Interviewer: The target is the DNA-binding transcriptional regulator BolA, from Pseudomonadota.

Target sequence: MNAQLTPDQMRAVLQQAFAPTLLEIIDDEKQHASHAHHGAGHFRLMIRSPAFQGKTRIQMHRMIYAALEPYLGNGIHALSIDAKGSSDA

Starting minibinder: NRKARRLVRLFRRTIRMVRRHSGRRARRIDRLLRRLMRLVRAQGESGAGEADNEIEVTPEMQSYIDQLYELMEYVEDSDLFNAMFFVLRLL

Predicted starting complex, target first:
Amino acid sequence: MNAQLTPDQMRAVLQQAFAPTLLEIIDDEKQHASHAHHGAGHFRLMIRSPAFQGKTRIQMHRMIYAALEPYLGNGIHALSIDAKGSSDA
Amino acid sequence: NRKARRLVRLFRRTIRMVRRHSGRRARRIDRLLRRLMRLVRAQGESGAGEADNEIEVTPEMQSYIDQLYELMEYVEDSDLFNAMFFVLRLL
């Protein structure tokens, strides 16, 4: 069970954990063509979820990292998070 | 100490981002990040052999970490917020 976490697997984990109303994951490595951060594992994440309503940004970041924790050693080196509670829920 | 070197690089990048901001809060974040970075670097330099991937969070370091998390609630620049969160969680 040492498979590297892919954007599709990250999406599945976050979908199950937070049932987001908006979820976009972008592999930032391909846009920069650089390995200054050792390449793979730089992702941008935009997520909106009813689970985040009433949470501070720190709380939301901690919740997201906790959901991904079992997989963080499998290729996530940096994660840029834009998280909010869902106003459209 | 490989972890110490990685953390120092991340601290330096984050400090550069902070210095694009002005005001008393930005200066306090800068000072706390620099103090924390120095303590991490000192551990990396004093480490020998088998402790090369560990950083011990001392009470002094924890105090700086706690103050930084408190200040982050007022950081409106999302890139700075993310950089701060990322480096602090690795400790």

Designer: All structures and binding effects discussed here are computed, not measured.

Interviewer: What does the first round, E73W+N82E+F85V, do to the binder?

Designer: The modelled interaction gets much weaker than in the starting design, our reference. There, binder E73 only grazes the target, but N82 hydrogen-bonds to target H61 and the I81 backbone, and F85 rests against target H61, R62 and Y65. The variant cannot be placed reliably, and the damage cannot be assigned to one mutation.

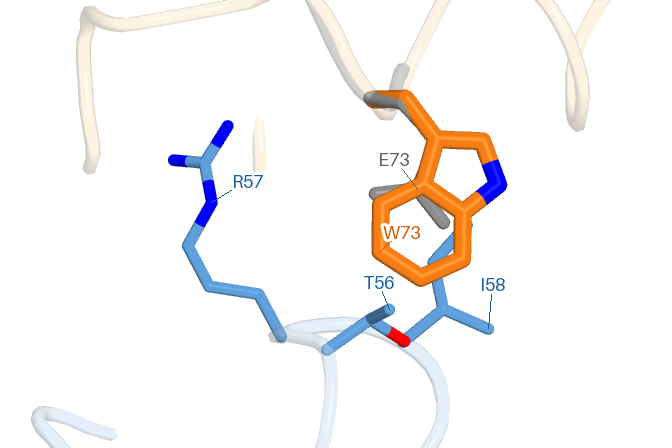
E73W overlaid on the reference pose, with the old side chain gray, the new one orange, and target T56, R57 and I58 blue. Here and below, any dashes link polar atoms that lie close in one sampled model; a bond that most other predictions lack is treated as absent in the text.

Interviewer: How about F86M, in the binder's fourth helix?

Designer: Predicted binding is essentially unchanged, so F86 stays. Its ring lies against target H77 and A78, where a loop enters a strand, while methionine only brushes those residues and L79. This suggests that the position tolerates a flexible nonpolar substitute.

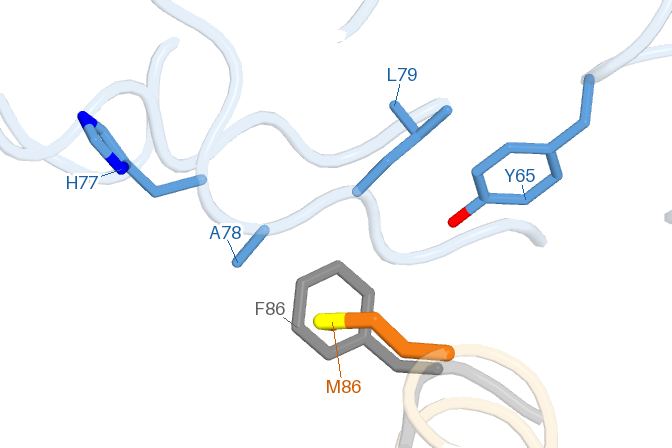
F86M beside target Y65, H77, A78 and L79.

Interviewer: And E76D+F85R+F86W?

Designer: That is predicted to weaken binding greatly, and it is dropped. Binder E76 hardly reaches target R57, whereas both phenylalanines supply packing. Arginine at 85 could put positive charge near target R62, and tryptophan could crowd position 86, but without a dependable pose these remain guesses.

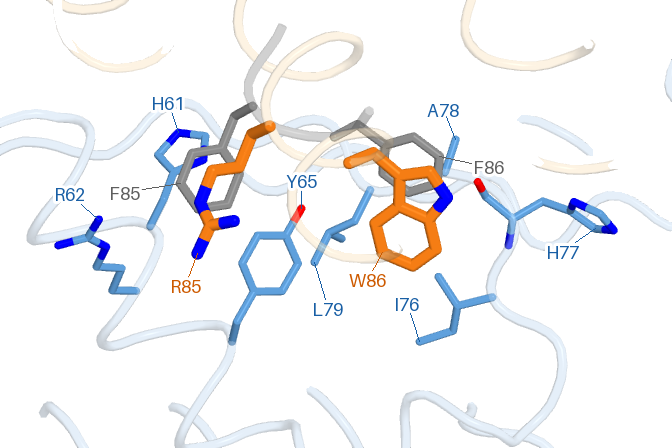
F86W and F85R with target H61, R62, Y65 and I76 through L79.

Interviewer: What happens with R9Y+F86Y?

Designer: The modelled interaction gets weaker, and the reference stands. Binder position 9, in the first helix, makes no lasting target contact with either side chain. At 86, tyrosine gives up the packing against target H77 and A78 and merely skims H77, making it the likelier cause.

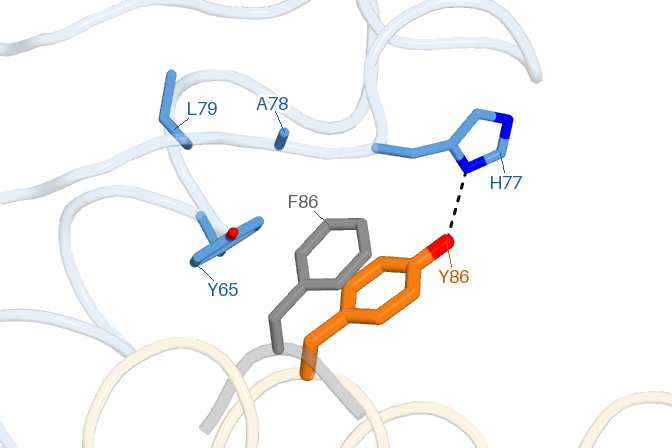
F86Y near target Y65, H77, A78 and L79.

Interviewer: Next is R13N+N82V+F85I. How does it fare?

Designer: Predicted binding falls sharply, so none of these is kept. In the reference, binder R13 leans on target H37, while N82 and F85 both engage target H61. Valine cannot make asparagine's side-chain hydrogen bonds, and both valine and isoleucine branch close to the backbone, which may suit the fourth helix poorly. No trustworthy complex emerges to check either idea.

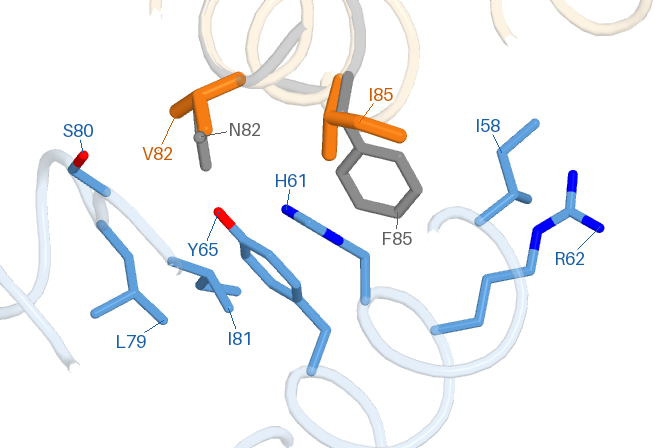
N82V and F85I overlaid on the reference pose, with target H61, R62, Y65, S80 and I81.

Interviewer: What about V75E+F81T+N82L?

Designer: The modelled interaction becomes far weaker, and the set is discarded. Binder V75 normally hydrogen-bonds through its backbone to target R57, and F81 covers target R57, I58 and H61. Threonine offers much less packing surface, and leucine removes the polar group at 82. Either could matter, though the variant's position on the target is uncertain.

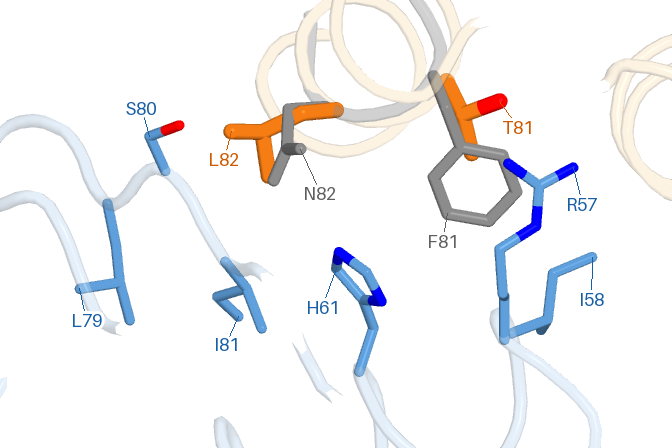
N82L and F81T overlaid on the reference pose, with target R57, I58, H61, S80 and I81.

Interviewer: What does F85H do alone?

Designer: It is predicted to weaken binding severely, so the reference holds. Phenylalanine sits against the target helix at H61, R62 and Y65, while the histidine variant finds no convincing docked arrangement. Histidine is also aromatic, but smaller and more polar, so I infer that this site needs nonpolar surface.

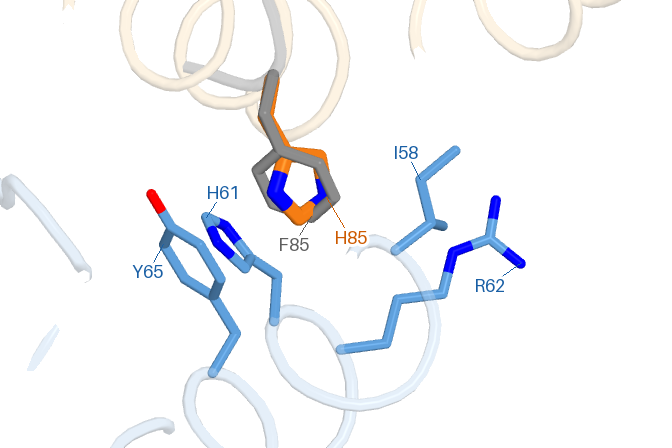
F85H with target I58, H61, R62 and Y65.

Interviewer: And V75D, in the loop before the binder's fourth helix?

Designer: Modelled binding weakens, and valine stays. Aspartate preserves the backbone hydrogen bond to target R57, but the one from binder M72 to the same arginine disappears. No salt bridge forms in exchange, so simply placing an acid near an arginine does not ensure that they pair.

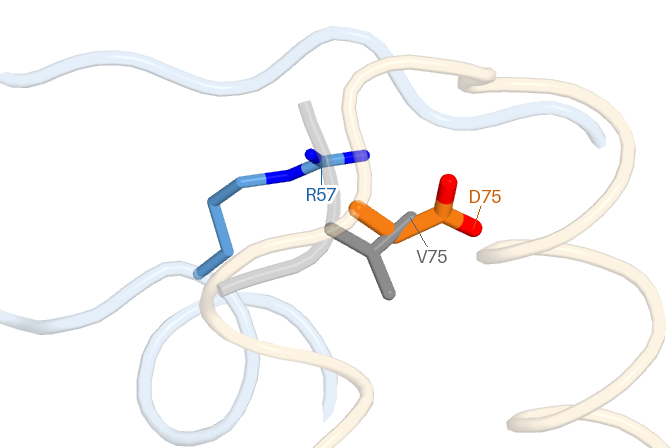
V75D beside target R57.

Interviewer: How does F86Y behave by itself?

Designer: The modelled interaction gets weaker, and the mutation is rejected. The ring trades its packing against target H77 and A78 for Y65 and I76. The added hydroxyl is thus enough to hurt without R9Y, perhaps because a polar tip fits poorly where phenylalanine and methionine are accepted.

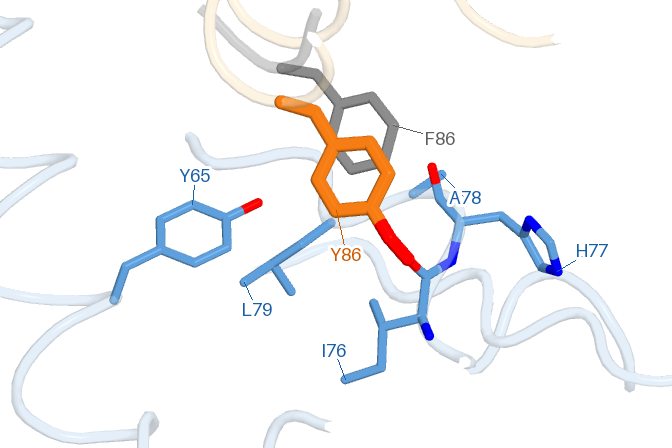
F86Y among target Y65, I76, H77, A78 and L79.

Interviewer: What comes of R6A+Y69R+F86L?

Designer: Together they are predicted to weaken binding, leaving the reference as it is. Binder R6 loses its hydrogen bond to the target H77 backbone. Binder Y69, which lies against target I58, becomes an arginine near target R62, where repulsion is plausible. Leucine at 86 retains packing only with target A78. A new contact between binder L90 and target I76 apparently cannot compensate.

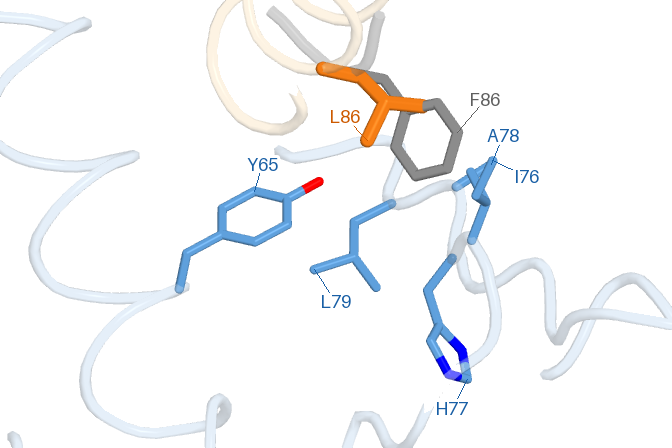
F86L with target Y65, I76, H77, A78 and L79.

Interviewer: And E73F+F81T?

Designer: Computed binding is much weaker, and neither is retained. Binder E73 has only glancing contact with target T56, R57 and I58, whereas F81 is seated against that part of the target. The variant has no reliable pose. Losing the F81 ring is a reasonable suspect, although neither round containing F81T isolates it.

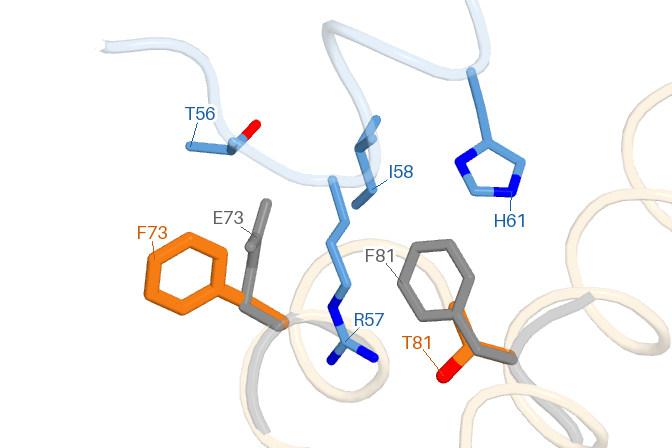
E73F and F81T overlaid on the reference pose, with target T56, R57, I58 and H61.

Interviewer: What is the result for F85M?

Designer: The modelled interaction gets much stronger, and this becomes the reference. Methionine keeps the packing against target H61 and Y65 but lets go of R62. Elsewhere, binder F86 gains target I76 and L79, and binder R6 hydrogen-bonds to the target I76 backbone, although binder Y69 leaves target I58. A flexible side chain that stays nonpolar, unlike histidine, may let the helix settle more favorably.

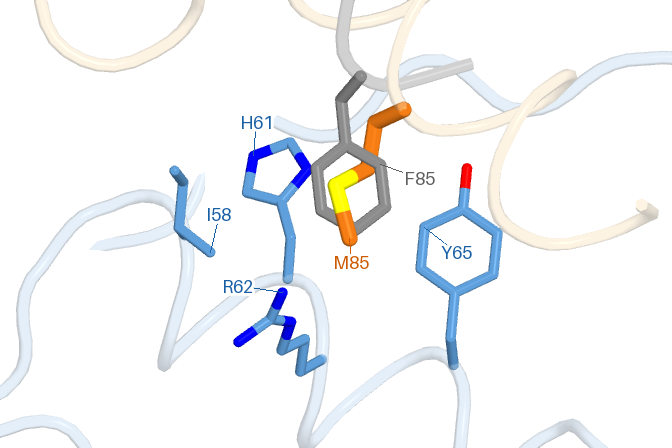
F85M with target I58, H61, R62 and Y65.

Interviewer: From there, what does S78D+N82Q+R89N do?

Designer: It is predicted to strengthen binding, and all three mutations carry forward. Binder S78 has no steady partner, but aspartate forms a salt bridge with target R57. Glutamine at 82 keeps the contact with target S80 and the hydrogen bond to the I81 backbone, and adds packing against I81. Asparagine at 89 stays on target Y65 while giving up L72 and a salt bridge to E69.

Binder Y69 also comes to rest on target I58 and R62, while binder M72 and V75 lose their backbone bonds to R57. The gains seem to outweigh the losses, but no single mutation can take the credit.

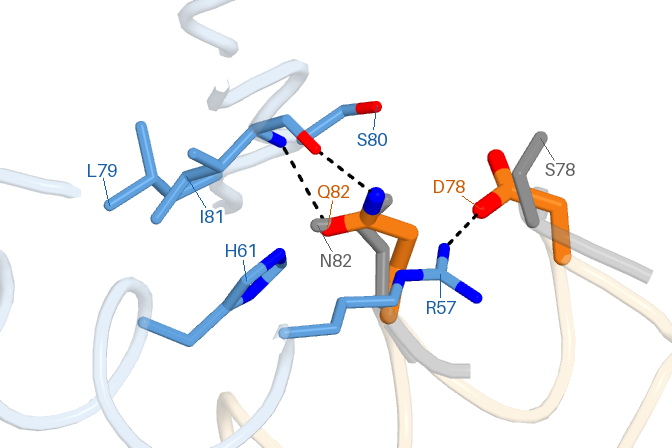
N82Q and S78D with target R57, H61, L79, S80 and I81.

Interviewer: How does Y69M+L90Y compare?

Designer: The modelled interaction stays about level, so the pair is not adopted. Methionine at binder position 69 keeps target R62 but loses I58. Tyrosine at 90 extends leucine's contact with target L72 to G73. A loss and a gain might cancel, or both might matter little.

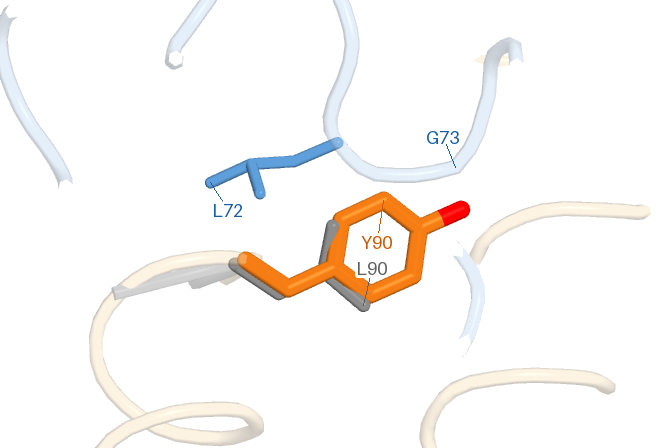
L90Y beside target L72 and G73.

Interviewer: What about D78Q+N89W?

Designer: A large weakening is predicted, and the reference is unchanged. Glutamine replaces the salt bridge to target R57 with a hydrogen bond to the target I81 backbone. Tryptophan spreads over target R62, Y65, A66 and L72, but binder F86 loses target Y65, I76 and H77. The bulky ring may shift the helix, or the missing charge may be the main cost.

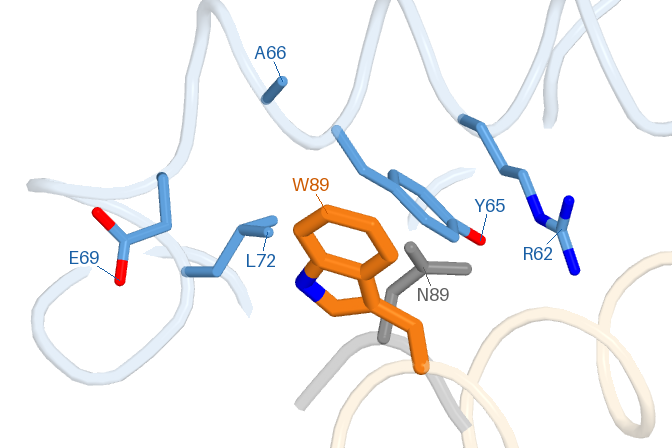
N89W with target R62, Y65, A66, E69 and L72.

Interviewer: And D78Y+N89I?

Designer: The modelled interaction gets far weaker, so D78 and N89 remain. Isoleucine still meets target Y65, but tyrosine only grazes target R57 and I81. Binder R6 loses its bond to the target G73 backbone, and binder F86 loses target L79. As in the previous round, binder M72 and V75 regain their bonds to R57 without rescuing the design. Both rounds remove the salt bridge, which points to D78, though both also change position 89.

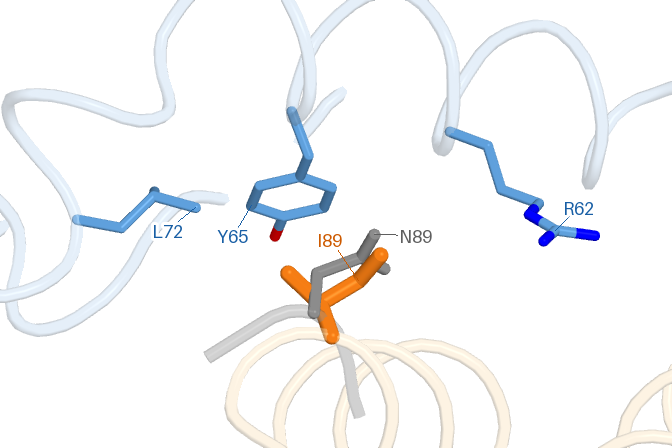
N89I with target R62, Y65 and L72.

Interviewer: What happens with R6E+L90Y?

Designer: This pair is predicted to strengthen binding and becomes the reference. Binder R6 hydrogen-bonds to the target backbone at L72, G73 and I76, whereas glutamate bonds to target H77 instead. Tyrosine at 90 again covers target L72 and G73. The two may suit this loop together, but since L90Y always comes with another mutation, their shares are unknown.

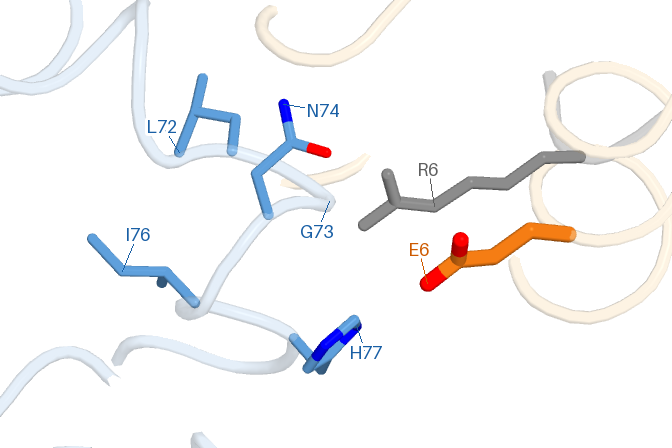
R6E with target L72, G73, N74, I76 and H77.

Interviewer: And S46A, in the binder's second helix?

Designer: Predicted binding hardly moves, and serine stays. Neither side chain makes a persistent contact with the target, which fits a neutral result.

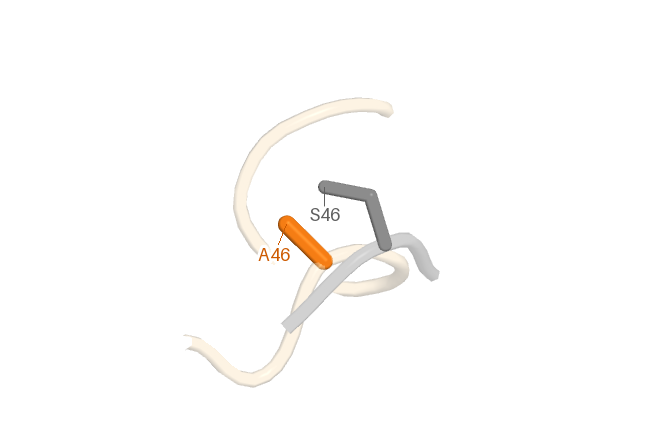
S46A, with no target residue near enough to be drawn.

Interviewer: Which design is the best overall?

Designer: The one carrying R6E+S78D+N82Q+F85M+R89N+L90Y. Its modelled interaction is much stronger than the starting design's, and its interface is predicted with confidence.

Final sequence: NRKARELVRLFRRTIRMVRRHSGRRARRIDRLLRRLMRLVRAQGESGAGEADNEIEVTPEMQSYIDQLYELMEYVEDDDLFQAMMFVLNYL

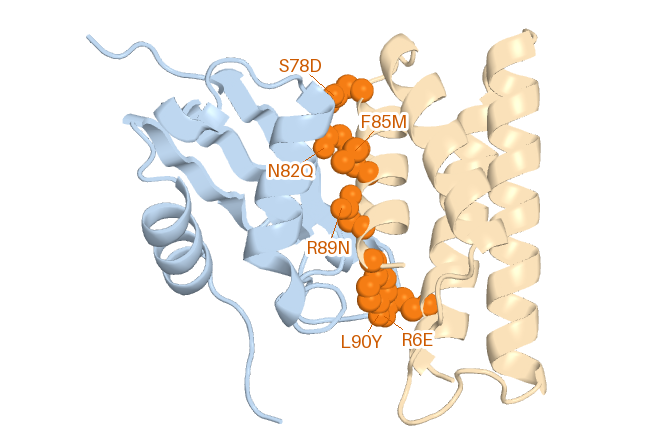
The whole final complex, with the target pale blue, the binder pale orange, and side chains that differ from the start as orange spheres.

Interviewer: So what does this target want from a binder?

Designer: The predictions favor an interface carried mainly by the binder's fourth helix, with a nonpolar center. That means F81 against target R57, I58 and H61, a flexible methionine at 85 against target H61 and Y65, and F86 across target Y65 and I76 through L79. Methionine is also tolerated at 86 in the starting design.

Around that center, they favor an acid at 78 to pair with target R57, an amide at 82 to reach the target I81 backbone, and a small polar residue at 89 beside target Y65. Binder E6 and Y90 engage the target loop from L72 to H77, while binder Y69 lies against target I58 and R62. These preferences, like that for F81, come from combined mutations and are less certain individually.

The clearest things to avoid are histidine at 85, tyrosine at 86 and aspartate at 75, each predicted to weaken binding alone. Combinations that shrink F81, remove the amide at 82, or neutralize D78 while making position 89 larger and nonpolar also fare poorly in the predictions, even when they add contacts elsewhere.